The target is a putative pterin-4-alpha-carbinolamine dehydratase from Actinomycetota. The site is a largely helical surface, together with both ends of the chain, and the binder is an antibody Fv.

Target sequence: MFSEVNGKLSSTFVFADFDESMAFVNAVAEVANEHDHHPDISISWNTVVIECCTHSADGAITELDHALAASISQLKQVGG

Starting design: VH: QVQLQESGAEVMKPGASVKISCKATGYNIKYYFMEWMKQRPGGGLEYIGEISLLFGQTYYNEKFKGKATFTADTSSNTAYMQLSSLTSEDSAVYYCARLHGLDDYWGQGTTLTVSS VL: DIELTQSPATLSVTPGDSVSLSCRASQSVDEFLHWYQQKSHEPPRLLIKYAKYKGSGIPSRFSGSGSGTDFTLSINSVETEDFGMYFCGQTDSLPYTFGGGTKLEIK

Modelled complex:
């Protein structure tokens, strides 16, 4: 699901429309707040790009990023 | 503080239907999946399925299709599972849970006894 | 469906012993394997999420390792409150599935 791209854990999620993209982004926000660790989120119509890194570790990927990426990956169901 | 509170124990006759509730406090159920599990005495856990209000989707484990039906009410922040056409095989403890995220949250369990 | 096989079925130990519990998946579940403790008449309690991350309030004596198909829960210096049932569960693929459990009991 997530892979390392330009020093960040990155994944792209594609949805049926903008409403589904926004629904996913809101779910990501809830999960990120629970982790107390937040990704970069880019939304373009039906496409959401999530990028994780740890700014306090000079932008490196840490275990916090891996845990967050795992939780975000679980938000998409079979068939979504 | 996240908490899932299930409805109380039920004693039912074969052929009846029952609706188990799961009230969430400390978060909004519309942003998360709600999972349902079954556990028979001395047995392991079985996943029944899940509901997502955010995506308007349900998933039922094939074993429970036609047996379980999920609904939810965002205004009361409560999820429901209905079990139909009860048999003795449905006697078990039923859990609701929120499994997606860093932590899990589980209801306290609802004991269902189906006997004549 | 992904089958999770736990071993051993029963593990008898003295408080203070260190133990390892095994969970093997019939196909890769990547890191989406979780460990639970369950005591009589209680719901499952999350110990380890995503193979290696301790849940909130879980003592440091618990740790998890593995990925793919082979997973281990380790308890360093078992305490009396640790006796009970231990399950693994996977959330990689629907339907989600659970192992049959390992009973940790006092010798």
């Amino acid at each position: 699901m997530f892979s390392e791209v330009n020093g960040k854990l990155s994944s792209t999620f594609v949805f049926a429309d903008f409403d589904e993209s926004m629904a996913f982004v809101n779910a990501v926000a809830e999960v990120a707040n629970e982790h107390d660790h937040h990704p970069d989120i880019s939304i373009s119509w039906n496409t959401v790009v999530i990028e994780c890194c740890t700014h306090s570790a000079d932008g490196a990927i840490t275990e916090l990023d891996h845990a967050l990426a795992a939780s975000i990956s679980q938000l998409k169901q079979v068939g979504g | 503080q996240v908490q899932l509170q299930e409805s109380g124990a039920e004693v039912m006759k074969p052929g009846a239907s029952v609706k188990i509730s799961c009230k969430a406090t400390g978060y909004n159920i519309k942003y998360y999946f709600m999972e349902w599990m079954k556990q028979r005495p001395g047995g392991g856990l079985e996943y029944i399925g899940e509901i997502s209000l955010l995506f308007g989707q349900t998933y039922y484990n094939e074993k429970f299709k036609g047996k379980a039906t999920f609904t939810a009410d965002t205004s009361s922040n409560t999820a429901y599972m209905q079990l139909s056409s009860l048999t003795s095989e449905d006697s078990a403890v039923y859990y609701c849970a929120r499994l997606h995220g860093l932590d899990d949250y589980w209801g306290q369990g609802t004991t269902l006894t189906v006997s004549s | 469906d992904i089958e999770l096989t736990q071993s051993p079925a029963t593990l008898s130990v003295t408080p203070g012993d260190s133990v390892s519990l095994s969970c093997r998946a019939s196909q890769s579940v990547d890191e989406f394997l979780h460990w639970y403790q369950q005591k009589s008449h209680e719901p499952p309690r999350l110990l380890i999420k995503y193979a290696k991350y301790k849940g909130s309030g879980i003592p440091s004596r618990f740790s998890g390792s593995g990925s793919g198909t082979d997973f281990t829960l380790s308890i360093n210096s078992v305490e009396t409150e640790d006796f009970g049932m231990y399950f693994c569960g996977q959330t990689d693929s629907l339907p989600y599935t659970f192992g049959g459990g390992t009973k940790l009991e006092i010798k």

One side of the site runs from the hydrophobic target residues A23 and F24 to the polar E30, E34 and H35. The other runs from target E63 past S71 and Q74 into a tail, Q77 to G80. Initially the heavy chain covers the first side, and both chains reach the second.

Binder residues are marked heavy or light and numbered sequentially along each chain, without an antibody numbering scheme. All structures and effects on binding described here are computed predictions, not laboratory measurements.

## Mutant 1

Heavy Y31F, E50D, H100E and L102P are predicted to be tolerated, with no clear change, so the starting design stays. Heavy F31 touches target N26 and E30 just as the tyrosine does. Heavy D50 loses a hydrogen bond to target Q77, and heavy E100 loses one to the target Q74 backbone. New packing, including heavy P102 against target E34, may compensate.

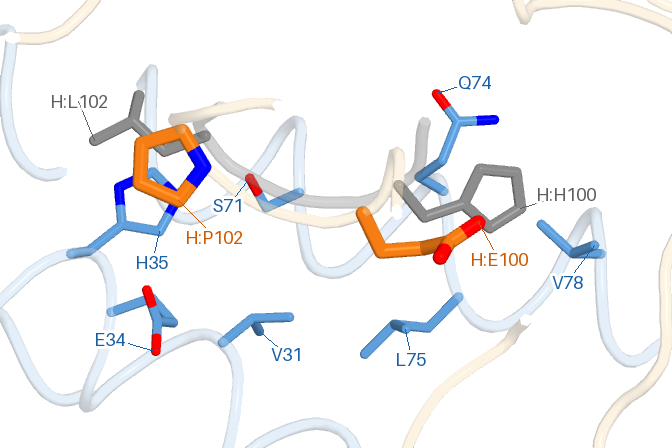
Heavy L102P and H100E near target E34, H35, Q74 and L75, with old side chains gray, new ones orange and target residues blue. These views use one predicted model apiece and draw its polar contacts as dashes; only those that persist from model to model count as bonds in the text.

## Mutant 2

Light Y50K, Y53W and L94V are strongly disfavored by the calculation. Beforehand, light Y50 and Y53 hydrogen-bond to target S71 and E63 respectively, and light L94 rests on target V78. Disturbing these contacts could be costly, but the mutant has no reliable modelled pose to confirm it.

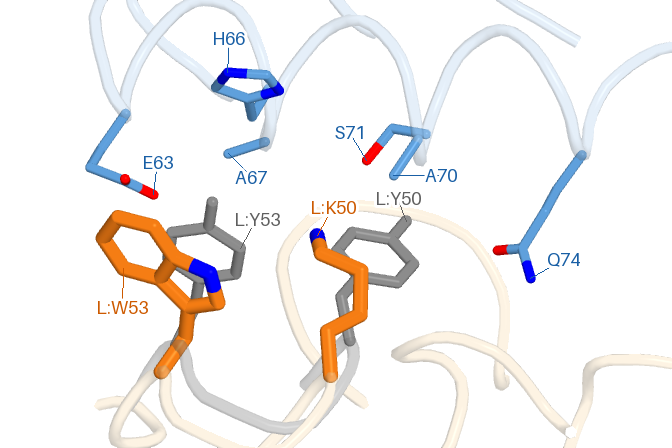
Light Y50K and Y53W beside target E63, A67, A70 and S71.

## Mutant 3

Heavy L102F and Y105Q with light Y53F and T91W are predicted to be very damaging. The complex is too uncertain to show new contacts. One suspect is light T91W, which puts a bulky ring in place of a small residue hydrogen-bonded to target Q74.

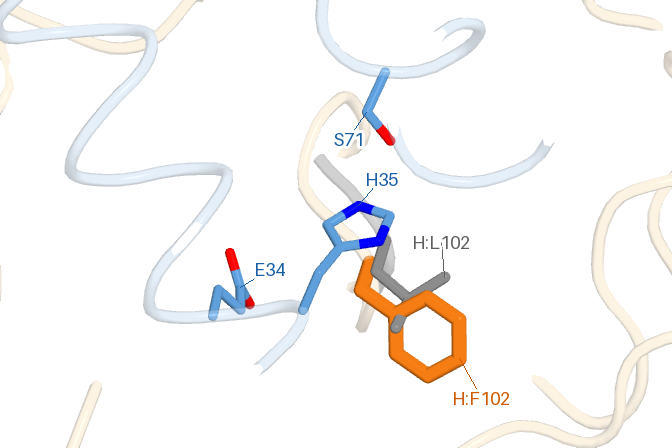
Heavy L102F with target E34, H35 and S71.

## Mutant 4

Heavy Y31F, L54T and Y105I leave predicted binding about the same and are not kept. Heavy F31 again preserves the contacts with target N26 and E30, suggesting that the hydroxyl is dispensable. The smaller heavy T54 keeps target A23 but loses A27, while heavy I105 gives up only a glancing contact with target E34.

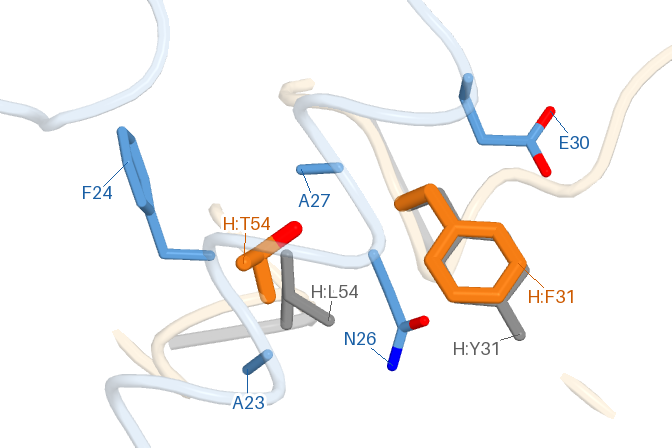
Heavy Y31F and L54T along target A23, N26, A27 and E30.

## Mutant 5

With heavy F55N and light E31F and Y50W, the design is expected to be a weaker binder. Light W50 spreads over more surface and trades a hydrogen bond to target S71 for one to Q74, while light position 31 remains marginal. Heavy N55 loses the aromatic packing against target F24, a plausible cost of putting a small polar residue at a hydrophobic patch.

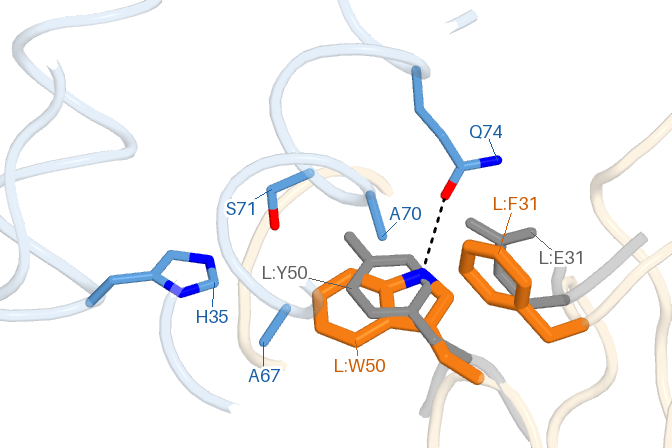
Light Y50W and E31F near target H35, A70, S71 and Q74.

## Mutant 6

The predicted effect of heavy Y31H, S52N and L54N is strongly negative. Heavy H31 still meets target N26 and E30, and heavy N52 loses only a faint contact. Heavy N54 gains a hydrogen bond to the target A23 backbone but loses A27. Burying a polar amide there may be costly, though these modest changes do not explain so large a drop.

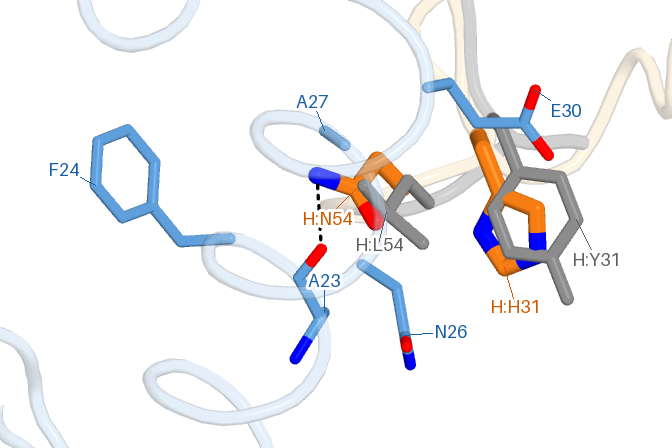
Heavy Y31H and L54N facing target A23, N26, A27 and E30.

## Mutant 7

Heavy L102K and D103N with light Y53F are predicted to strengthen binding, making this the best design so far. Heavy D103 holds a negative charge close to target E34, whereas the similarly shaped, neutral asparagine hydrogen-bonds to it. Heavy K102 keeps the contact with target H35 and adds packing and a backbone hydrogen bond to E34. Light F53 gives up its hydrogen bond to target E63 but lies across E63, H66 and A67. Relief of charge repulsion is an appealing explanation, although no mutation is tested alone.

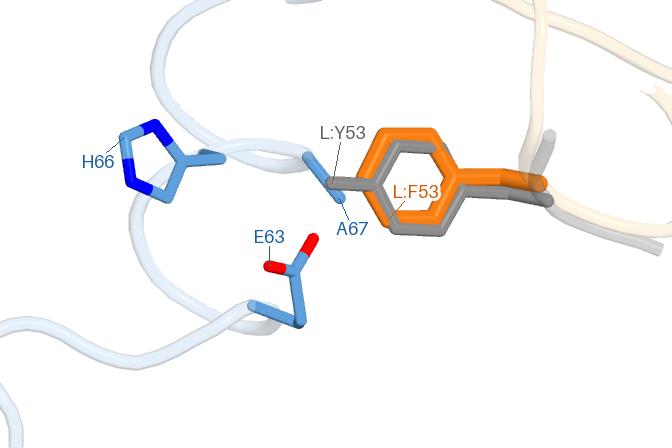
Light Y53F against target E63, H66 and A67.

## Mutant 8

Added to mutant 7, heavy L54M and G101N with light T91V are predicted to weaken binding sharply. No dependable pose emerges. In mutant 7, the heavy G101 backbone hydrogen-bonds to target S71, an arrangement that may leave little room for a side chain. Valine at light 91 also lacks the hydroxyl that bonds to target Q74.

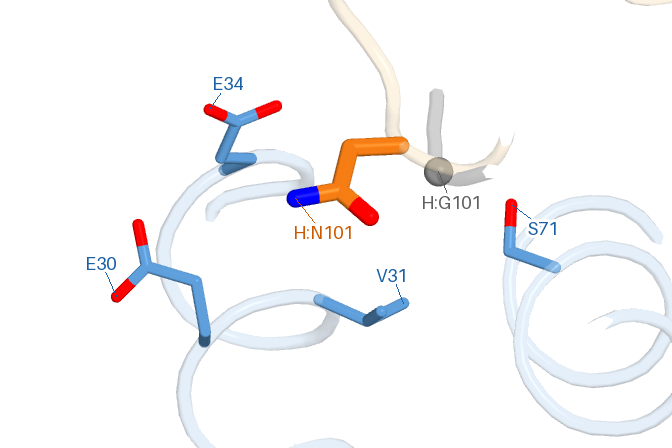
Heavy G101N among target E30, V31, E34 and S71.

## Mutant 9

Heavy K30Y and L54I with light L94H are favored by the calculation, and all three join the best design so far. Their own contacts do not explain why: heavy position 30 has no stable contact either way, heavy I54 keeps target A23 but loses A27, and light H94 only grazes the tail. Elsewhere, heavy F55 picks up target A27 and heavy Y32 bonds to the target E30 backbone, while heavy H100 loses its bond to target Q74. The interface may be settling differently.

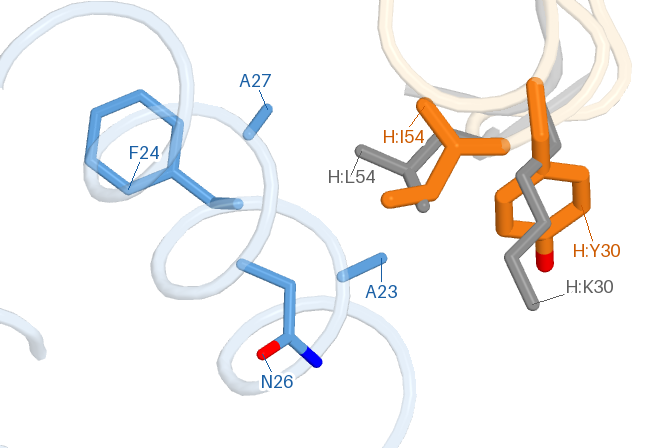
Heavy L54I and K30Y with target A23, F24, N26 and A27.

## Mutant 10

Heavy Y32W, F33Y and H100R with light D30E are predicted to be advantageous over mutant 9, and this becomes the best design so far. Where heavy Y32 meets only target E30, the larger tryptophan hydrogen-bonds to it and also covers V31 and E34. Heavy R100, long and rich in hydrogen-bond donors, bonds to the target Q74 backbone and to Q77. Light E30 reaches further onto target M1, while heavy Y33 stays peripheral. The added reach probably helps, but the credit cannot be divided.

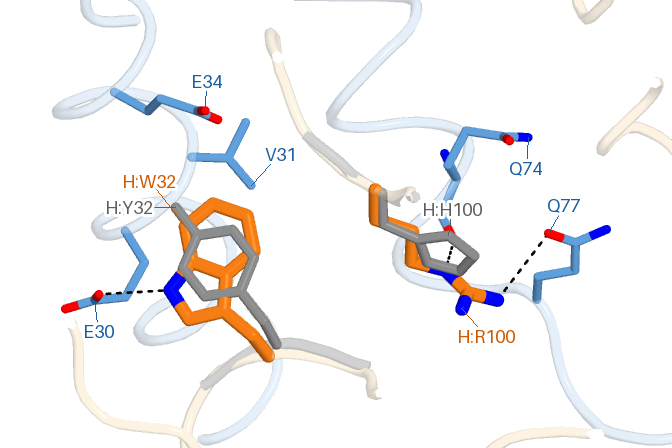
Heavy Y32W and H100R with target E30, V31, E34, Q74 and Q77.

## Mutant 11

Heavy E50L and Y105H with light H94K have an essentially neutral predicted effect, so mutant 10 stays. All three positions only brush the target beforehand. Afterwards the heavy pair has no stable contact and light K94 still skims the tail, which may be why such different chemistry is tolerated.

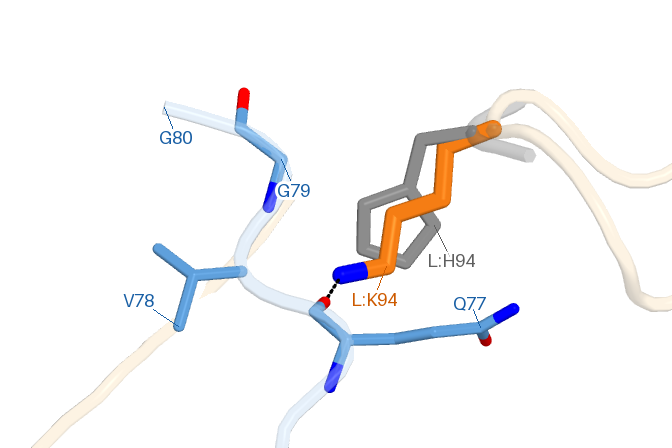
Light H94K beside target Q77, V78, G79 and G80.

## Mutant 12

The calculation disfavors heavy I54T with light E30I and D92E. Light I30 loosens the contact with target M1, light E92 loses a backbone hydrogen bond to target Q77, and heavy N103 loses one to target E34. Heavy T54 still touches target A23 and is tolerated in mutant 4, so the light mutations seem likelier causes.

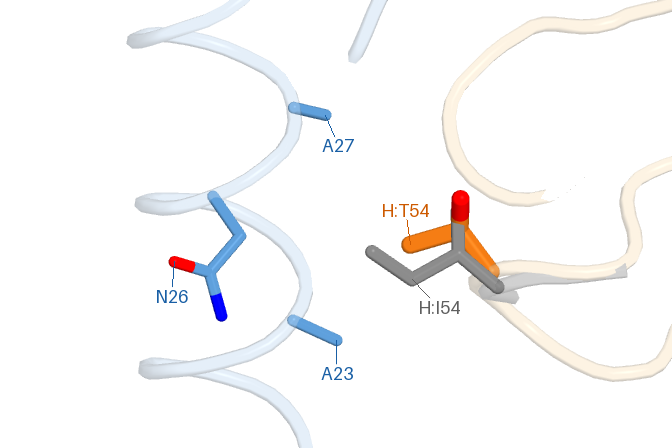
Heavy I54T near target A23, N26 and A27.

## Mutant 13

Heavy G101R with light Y50V and Y96F is expected to give a much weaker binder. The arginine gains a salt bridge to target E34, but heavy W32 and K102 lose interactions with that residue, possibly through crowding. The hydrogen bonds from heavy G101 and light Y50 to target S71 disappear, as does that from light Y96 to target Q77. A new charge pair apparently cannot offset these losses.

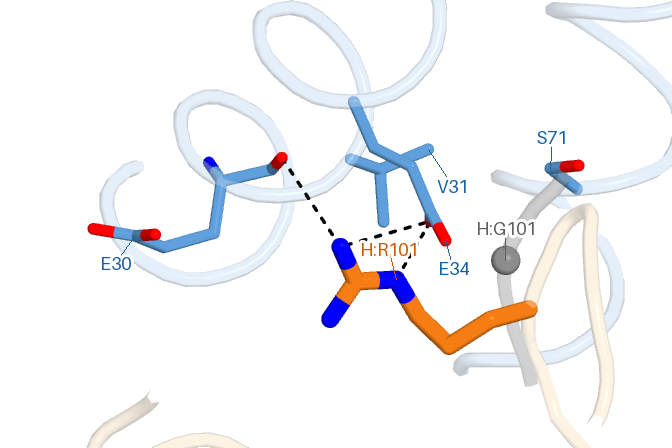
Heavy G101R among target E30, V31, E34 and S71.

## Mutant 14

For heavy R100K, G101R and K102R with light E31M, the predicted effect is severely negative. The binder cannot be placed with confidence. The three heavy residues being replaced hydrogen-bond to target Q74, Q77, S71 and E34 between them, so even the charge-preserving swaps could upset their geometry. Loss of the glycine is again a suspect.

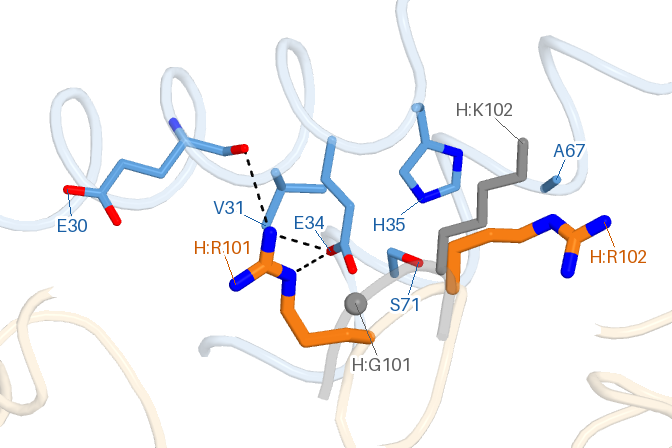
Heavy G101R and K102R near target E30, E34, H35 and S71.

## Mutant 15

Heavy Y31H, F55V and N103S with light F53Y are predicted to weaken binding greatly. Without a trustworthy pose, only the old contacts offer clues. Heavy F55 spans target A23, F24 and A27, which valine would struggle to cover, and heavy N103 and light F53 both belong to the favored set from mutant 7.

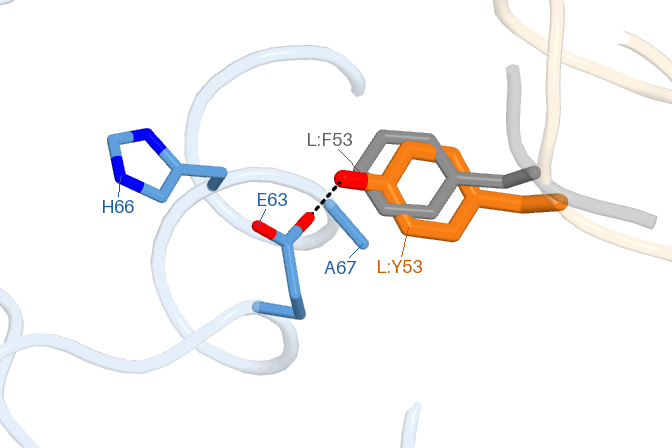
Light F53Y beside target E63, H66 and A67.

## Mutant 16

Heavy F55Y with light E30T, F32Y and S93N is predicted to be damaging. Heavy Y55 gains a hydrogen bond to the target L75 backbone but loses A27. Light T30 and Y32 both lose target M1, light Y32 also loses target S73, and light N93 drops a faint contact. The lost packing may outweigh the new bond.

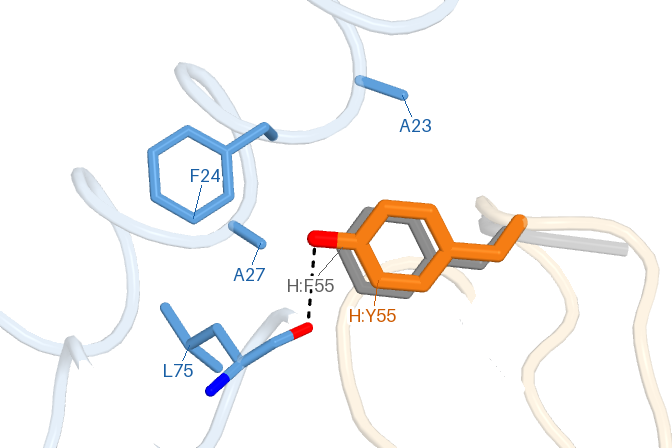
Heavy F55Y with target A23, F24, A27 and L75.

## The final design

The best design overall is mutant 10, which is predicted to bind far better than the start. It carries heavy K30Y, Y32W, F33Y, L54I, H100R, L102K and D103N, and light D30E, Y53F and L94H.

Final sequence: VH: QVQLQESGAEVMKPGASVKISCKATGYNIYYWYMEWMKQRPGGGLEYIGEISLIFGQTYYNEKFKGKATFTADTSSNTAYMQLSSLTSEDSAVYYCARLRGKNDYWGQGTTLTVSS VL: DIELTQSPATLSVTPGDSVSLSCRASQSVEEFLHWYQQKSHEPPRLLIKYAKFKGSGIPSRFSGSGSGTDFTLSINSVETEDFGMYFCGQTDSHPYTFGGGTKLEIK

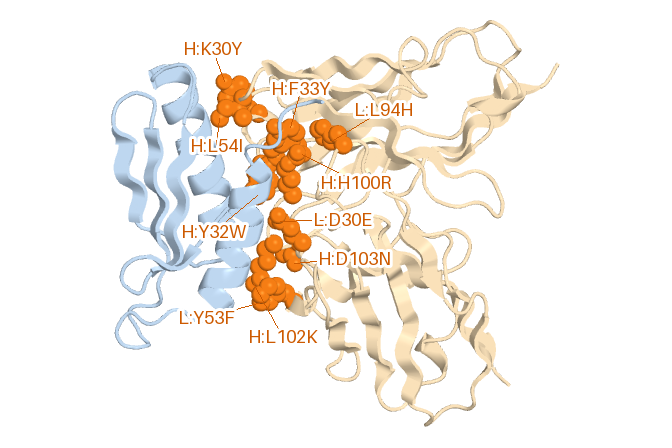
The whole final complex, with the target pale blue, the binder pale orange and side chains that differ from the start as orange spheres.

## What this target wants

Because the mutations come in groups, preferences at single positions are inferences. Around the acidic target E30 and E34, the predictions favor aromatic rings at heavy 31 and 32, the salt bridge from heavy R98, lysine at heavy 102 and neutral asparagine at heavy 103. The hydrophobic patch at target A23, F24 and A27 suits heavy F55, with isoleucine beside it at heavy 54.

On the other side, the predictions favor light F53, Y50 and F32 lying along the helix, light K52 paired with target E63, and light E30 reaching target M1. They also favor preserving the hydrogen bonds to target S71, Q74 and Q77 made by heavy R100 and G101 and light Y50, T91, D92 and Y96.

The calculations argue against an acid at heavy 103, and against gaining one contact at the expense of several established ones. Every mutant that replaces heavy F55, heavy G101, light Y50 or light T91 is disfavored, so those residues are best left in place, while fringe positions such as heavy 50 and 105 appear more forgiving.